# Substitutions in a nanobody against a molecular chaperone from Bacilli

The target is a molecular chaperone from Bacilli, possibly a single domain of it: MKINITKLGLRKKSAEVKTTVGVVEKAQNLQIQLLKSDAVDFTNDDPLAVLETQKKMVQGLLQFMIDIFKLSDKEVEKIKSTLDFTDFQNFMAYVLFRFQGMSDEDWETVTKQQTEESADPKESN

The starting nanobody, numbered sequentially along the chain, is: EVQLVESGGGLVQPGGSLRLSCAASGFGSFFTKTIGWVRRAPGKGEELVAYIIPLINYTDYADSVKGRFTISADISKNTAYLQMNSLRVEDTAVYYCAKVHYEDPSKLTHWGQGTLVTVSS

Modelled complex:
């Protein structure tokens, strides 16, 4: 599977990812971890416990990205110092969308359709 | 924190359709959230009618609305939708959007203010 990584601001623009059983397991484990981290809102944990959970979520996203894209220590340092956190989260949403079996065209279609729906309010009136 | 704002309620005849929207705002990405629609009719308790887990493409419905209602999500707009078709008088309620626990859909938080749906001749 070829994934567009231009958003990472690295020299390489794409990464070839083999969808082996092991890679699919890592993607599924990340999804479970994200759901568990999001469920912290249903506890009365103290603010430090909430922050620690959020930190582990960010570390999990970052480690998954490093593993599947085979990033070097230098590439990781560049990403950590230059990539905006919102852009990082949107990129990871795109990556996980692709691991659901969706193409770049599927992602563009969903994004374009949503944009056109918003840009033509007269059709909803 | 996540804030959820409902819209799209109104008056409709039986057999008609409405589309409800749930716009999310706050910290984090919408794609990790589990979002549901809960309704409350006058003199009745709360009913979870549908929920969606966008991260794993999972949806579920109450038997009372299955086949008539469709929940969906737009990750890039941080919005969930409830398409309500073949509406009946008994669907009359205030509809709330809420964050749902991914493992226990009876656990709900971050309730919106609600949008009224009235199905009447």
């Amino acid at each position: 599977m070829k994934i567009n990584i231009t958003k990472l601001g690295l020299r390489k623009k794409s990464a070839e990812v083999k969808t082996t059983v092991g890679v699919v397991e890592k993607a599924q484990n990340l999804q479970i971890q994200l759901l568990k981290s999001d469920a912290v809102d249903f506890t009365n944990d103290d603010p430090l416990a909430v922050l620690e959970t959020q930190k582990k979520m960010v570390q999990g996203l970052l480690q998954f990205m490093i593993d599947i894209f085979k990033l070097s220590d230098k590439e990781v340092e560049k990403i950590k110092s230059t990539l905006d956190f919102t852009d990082f989260q949107n990129f990871m949403a795109y990556v996980l969308f692709r691991f659901q079996g969706m193409s770049d065209e599927d992602w563009e279609t969903v994004t374009k359709q949503q944009t056109e729906e918003s840009a033509d309010p007269k059709e909803s009136n | 924190e996540v804030q959820l704002v409902e819209s799209g309620g109104g008056l409709v005849q039986p057999g008609g359709s409405l589309r409800l929207s749930c716009a999310a705002s706050g910290f984090g990405s919408f794609f990790t959230k589990t979002i549901g629609w809960v309704r409350r009719a006058p003199g009745k308790g709360e009913e979870l009618v549908a929920y969606i887990i966008p991260l794993i493409n999972y949806t579920d419905y109450a038997d009372s609305v299955k086949g008539r209602f469709t929940i969906s999500a737009d990750i890039s707009k941080n919005t969930a939708y409830l398409q309500m078709n073949s509406l009946r008088v008994e669907d009359t309620a205030v509809y709330y959007c809420a964050k749902v626990h991914y493992e226990d859909p009876s656990k709900l938080t971050h309730w919106g203010q609600g949008t009224l749906v009235t199905v009447s001749s």

All structures and binding outcomes here are computed, and only experiments could confirm them.

## I53Y

Ile53, in the binder's CDR2, rests against target Leu35. With tyrosine there, predicted affinity is lower, so the starting design remains the parent. Tyr53 still meets Leu35 and binder Asn57 gains target Phe97, but binder Lys33 stops packing against target Asp38. The larger ring may nudge neighboring contacts out of place.

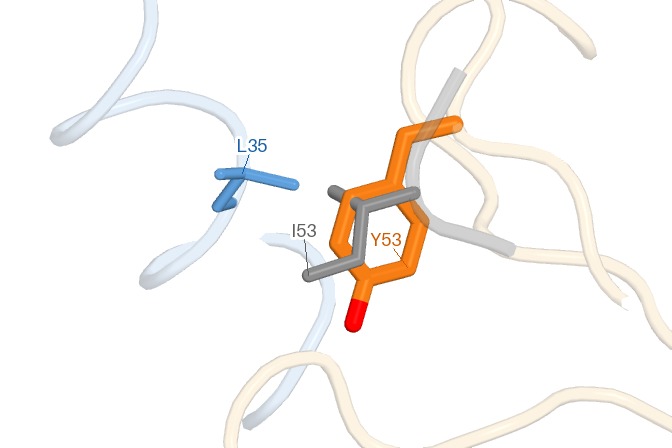
I53Y beside target Leu35, with the old side chain gray, the new one orange and the target blue. Dashes in these pictures mark polar contacts in a single prediction; the text goes by what most predictions agree on, which may be fewer bonds.

## L108R+T109D

In CDR3, Leu108 grazes target Phe42 while Thr109 packs against it. The variant underperforms in silico. Both new residues keep those relationships, but binder Lys33 again loses its packing on target Asp38. An aspartate may be unwelcome near target Asp41, though either substitution could be responsible.

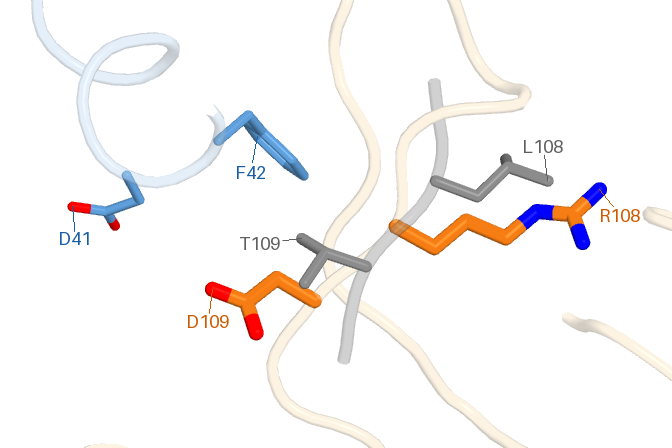
L108R+T109D with target Asp41 and Phe42.

## H101F+K107F

CDR3's His101 contacts target Ala39 and Phe42, and its Lys107 also lies against Phe42. Making both phenylalanine gives a far poorer predicted binder. No reliable pose emerges, so new contacts are unknown. Simply surrounding Phe42 with more hydrophobic rings does not seem to suit this site.

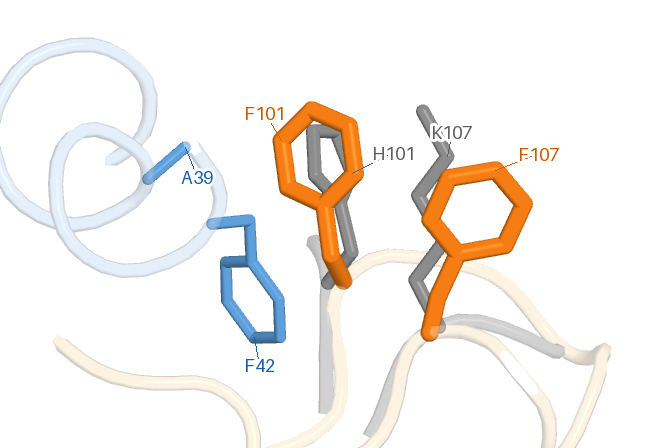
H101F+K107F overlaid on the parent's pose, with target Ala39 and Phe42.

## K33A+I56N

Lys33 in CDR1 forms a salt bridge with target Asp38, and Ile56 in CDR2 leans on target Gln31. This variant is a better predicted binder and becomes the parent.

Ala33 hardly reaches Asp38, while Asn56 hydrogen-bonds to Gln31 and makes a backbone hydrogen bond with target Gln100. The pose shifts, bringing binder Phe31, Thr32 and Ser76 to target Met92, Met57 and Asn90, respectively, although binder Leu55 and Lys99 each lose a hydrogen bond. Trimming the lysine may let CDR1 settle onto hydrophobic surface, or the asparagine's bonds may provide the gain.

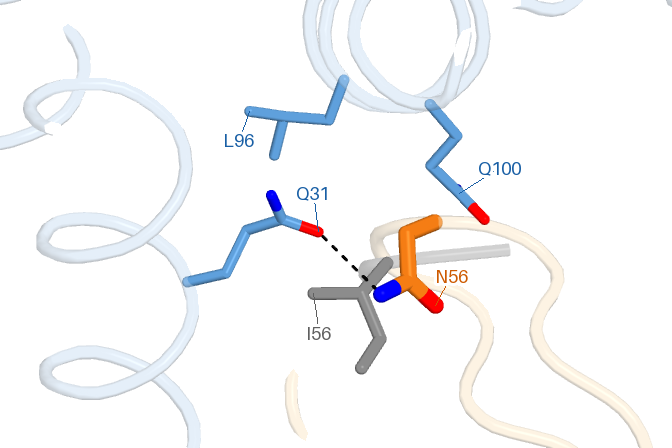
I56N with target Gln31, Leu96 and Gln100, the previous binder overlaid on the new pose.

## T32N+T34I

Binder Thr32 sits against target Leu34 and Met57, while binder Thr34 only brushes target Leu35 and Asp38. Predicted affinity is much lower with this CDR1 pair, and the binding geometry is uncertain. Asparagine may suit the hydrophobic contacts poorly, or isoleucine may disturb the loop's base.

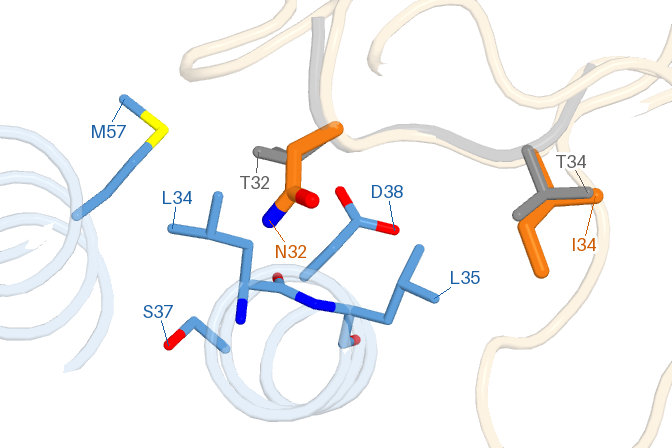
T32N+T34I overlaid on the parent's pose, with target Leu34, Leu35, Ser37, Asp38 and Met57.

## I53F+V100I

Binder Ile53 touches target Leu35, and Val100 in CDR3 lies at the fringe of target Phe42. The variant underperforms badly in silico and has no dependable pose. Together with I53Y, this suggests that position 53 has little room for a ring, although V100I may contribute.

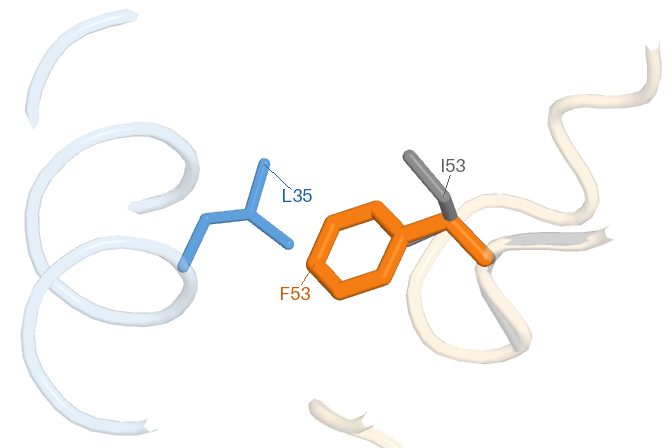
I53F overlaid on the parent's pose, with target Leu35.

## L55P+H101S

Leu55 in CDR2 nestles among target Gln31, Leu34 and Leu35, and binder His101 meets target Ala39 and Phe42. The result is a far poorer predicted binder that cannot be placed with confidence. Proline restricts the backbone and removes its NH, while serine is much smaller than histidine, so both contact patches may suffer.

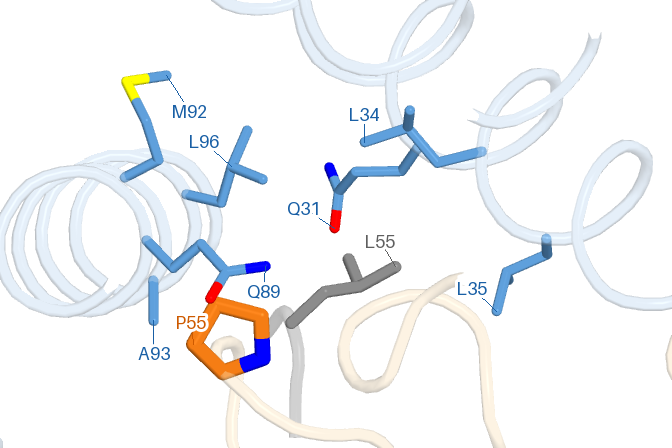
L55P overlaid on the parent's pose, with target Gln31, Leu34, Leu35, Gln89, Met92, Ala93 and Leu96.

## S29Y+T32R

Ser29 and Thr32 in CDR1 both contact target Met57, with Thr32 also reaching target Leu34. Enlarging both lowers predicted affinity.

Arg32 keeps that packing and adds hydrogen bonds to target Ser37 and a salt bridge to target Asp38, while Tyr29 only skims the target. However, the pose moves: binder Ile53 leaves target Leu35, and binder Asn56 loses both hydrogen bonds. The CDR2 losses may outweigh the attractive new polar contacts.

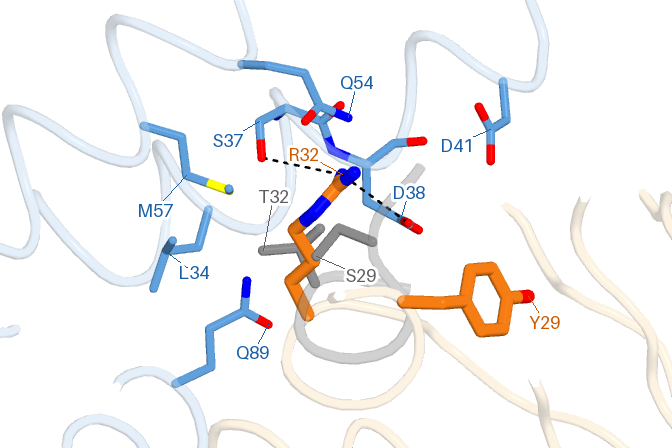
S29Y+T32R with target Leu34, Ser37, Asp38, Asp41, Gln54, Met57 and Gln89.

## H101D

Binder His101, against target Ala39 and Phe42, is changed on its own to aspartate. Predicted affinity is far lower, with no trustworthy pose. Losing the ring and adding negative charge near target Asp41 are plausible causes. The result suggests that replacing His101 also hurts the earlier pairs.

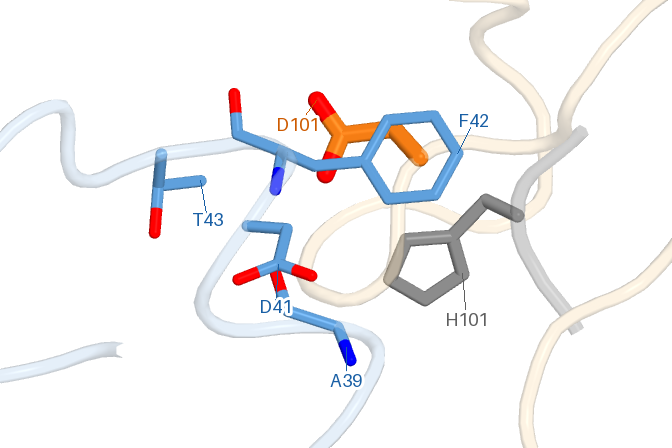
H101D overlaid on the parent's pose, with target Ala39, Asp41, Phe42 and Thr43.

## P54T+N56H

In CDR2, Pro54 lightly touches target Ala93, and Asn56 hydrogen-bonds with target Gln31 and Gln100. This variant is a poorer predicted binder. Thr54 has no consistent partner, His56 makes only glancing contacts, and the shifted pose separates binder Thr32 from target Met57 and binder Ile53 from target Leu35. The cost could come from losing proline's rigidity, asparagine's bonds, or both.

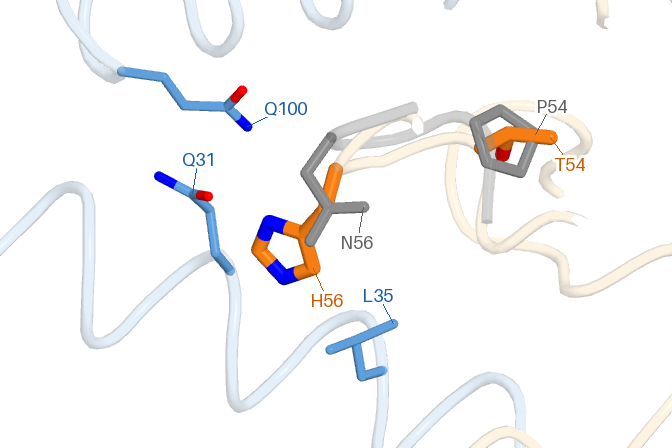
P54T+N56H with target Gln31, Leu35 and Gln100, the parent overlaid on the new pose.

## S29T+K107F

Binder Ser29 rests on target Met57, while binder Lys107 now scarcely reaches target Phe42. The pair underperforms the parent in silico. Thr29 meets target Phe85 instead and Phe107 packs against Phe42, while binder Ser76 loses its hydrogen bond to target Asn90. These mixed changes do not clearly explain the decline.

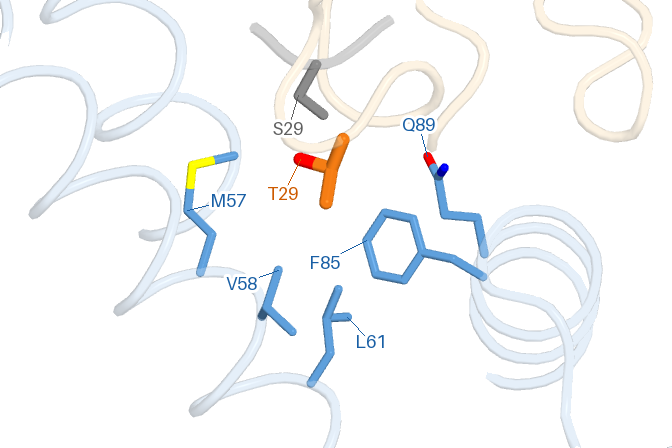
S29T with target Met57, Val58, Leu61, Phe85 and Gln89.

## F31N+N56G

Binder Phe31 lies among target Leu61, Gln89, Met92 and Ala93, and binder Asn56 bonds to target Gln31 and Gln100. Replacing both gives much lower predicted affinity and no well-defined complex. A small amide probably cannot fill the ring's largely hydrophobic site, and glycine may loosen CDR2.

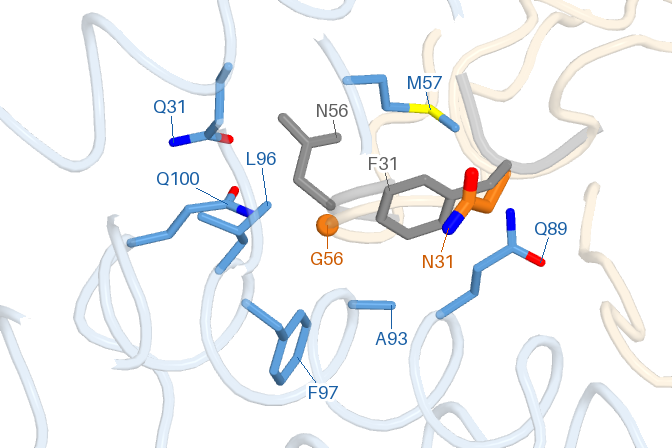
F31N+N56G overlaid on the parent's pose, with target Gln31, Met57, Gln89, Ala93, Leu96, Phe97 and Gln100.

## P54W

Binder Pro54, in marginal contact with target Ala93, becomes tryptophan. This is a poorer predicted binder. Trp54 finds no steady partner, and as the pose shifts, binder Thr32, Ile53 and Asn56 each lose a contact. The resemblance to P54T+N56H suggests that proline matters by shaping the loop.

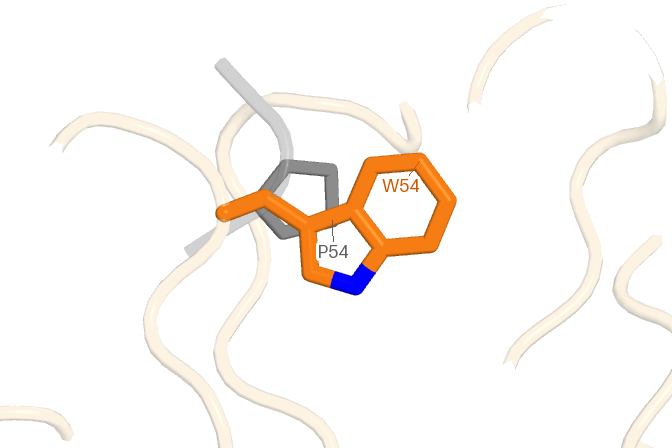
P54W, with no target residue near enough to show.

## K107R

Lys107 in CDR3, just within reach of target Phe42, becomes arginine. The variant outperforms the parent in silico and is carried forward. Arg107 also only grazes Phe42, and binder Lys99 loses its salt bridge to target Asp41, so the contacts do not explain the gain. Retaining positive charge may suit this acidic stretch of the target.

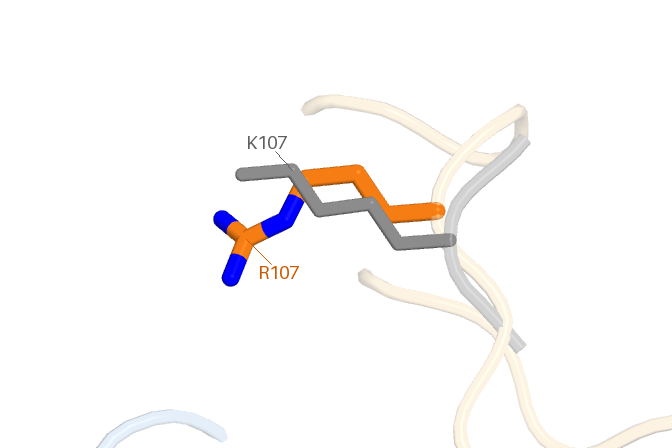
K107R, with no target residue close enough to draw.

## G28F+N56I

Gly28 in CDR1 is barely in contact with target Val50 and Gln54. Binder Asn56 bonds to target Gln31 and Gln100 and, in this parent, also lies against target Leu96. Predicted affinity is higher, making this variant the new parent.

Phe28 packs against target Gln54, Val58 and Phe85 and makes a backbone hydrogen bond with target Gln89. The restored Ile56 contacts target Gln31 and Leu35. In the shifted pose, binder Ser29 bonds to Gln89, and binder Leu55 gains backbone hydrogen bonds with Gln31 and Gln100. Covering a hydrophobic patch with the new ring is a likely benefit, but neither substitution is tested alone.

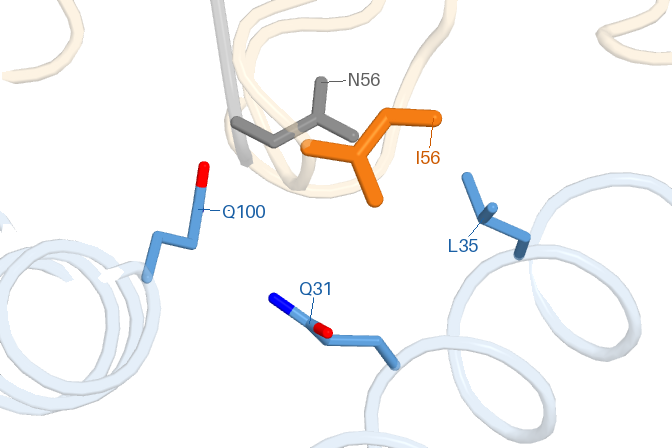
N56I with target Gln31, Leu35 and Gln100, the previous binder overlaid on the new pose.

## F28T+R107K

Binder Phe28 covers target Gln54, Val58 and Phe85, while binder Arg107 now packs against target Phe42 and hydrogen-bonds to its backbone. The variant underperforms by a wide margin in silico.

Thr28 hydrogen-bonds to Gln54 and keeps the backbone bond with target Gln89, but the ring's packing is gone. Lys107 touches Phe42 without the hydrogen bond, and binder Thr32 loses its contacts with target Asp38 and Met57. Both substitutions probably contribute, since one removes hydrophobic contact and the other reverses an earlier gain.

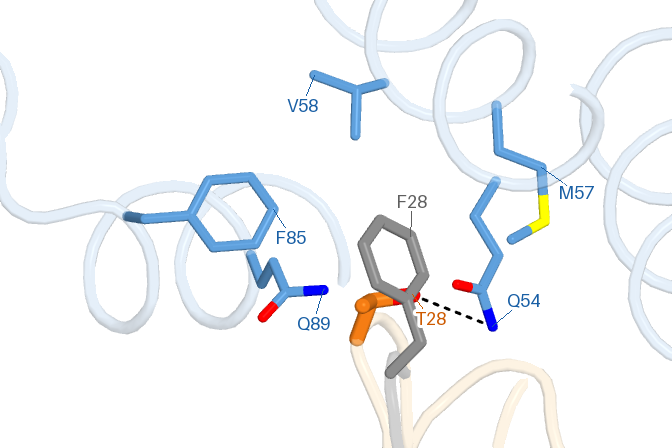
F28T with target Gln54, Met57, Val58, Phe85 and Gln89.

## F28M+F31N

Two CDR1 rings change together: Phe28, against target Gln54, Val58 and Phe85, and Phe31, against target Leu61, Gln89 and Ala93. Predicted affinity is far lower, and no convincing pose remains. Both variants containing F31N behave this way, which casts suspicion on that substitution and leaves open whether methionine could serve at position 28.

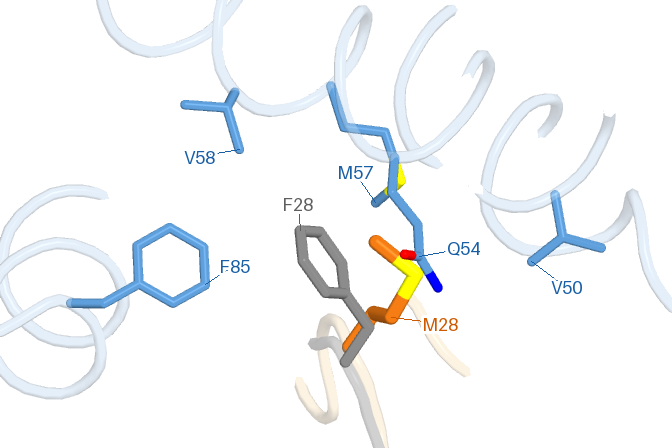
F28M overlaid on the parent's pose, with target Val50, Gln54, Met57, Val58 and Phe85.

## G28F+K33A+K107R: what the predictions favor

The best design comes from the G28F+N56I variant and is a far better predicted binder than the start, with a confidently modelled interface. Because position 56 returns to isoleucine, its net substitutions are G28F+K33A+K107R.

Its sequence is: EVQLVESGGGLVQPGGSLRLSCAASGFFSFFTATIGWVRRAPGKGEELVAYIIPLINYTDYADSVKGRFTISADISKNTAYLQMNSLRVEDTAVYYCAKVHYEDPSRLTHWGQGTLVTVSS

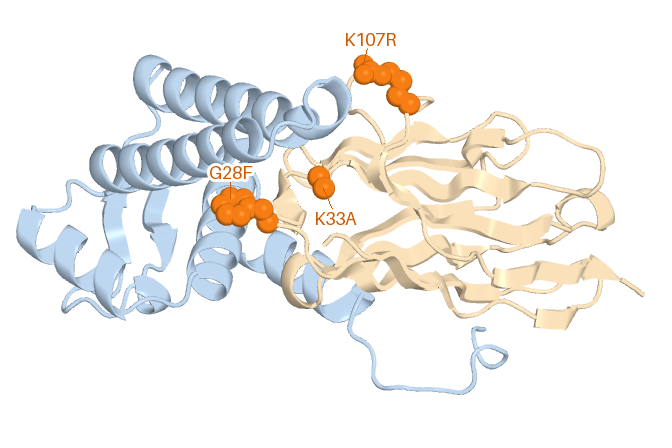
The final complex, with the target pale blue, the binder pale orange and the G28F+K33A+K107R side chains as orange spheres.

On this mostly helical target surface, the predictions favor aromatic rings in CDR1: Phe28 against target Val58 and Phe85, and Phe31 against target Leu61 and Ala93. Compact residues accompany them, with binder Thr32 spanning target Leu34, Asp38 and Met57, and alanine sufficing at 33.

In CDR2, they favor aliphatic Leu55 and Ile56 against target Gln31 and Leu35, with binder Ile53 and Pro54 probably supporting the loop. Asparagine also appears workable at 56. In CDR3, they favor His101, Arg107 and Thr109 around target Phe42. Binder Lys99 pairs with target Asp38 and Asp41, binder Tyr102 covers target Leu35, Lys36 and Ala39, and the framework meets target Gln114, although no variant tests those binder positions.

The predictions argue most directly against tyrosine at binder position 53, tryptophan at 54 and aspartate at 101. Paired variants also discourage small polar residues at 28 or 31, proline at 55, and bulky additions that gain local contacts while pulling another loop off the target.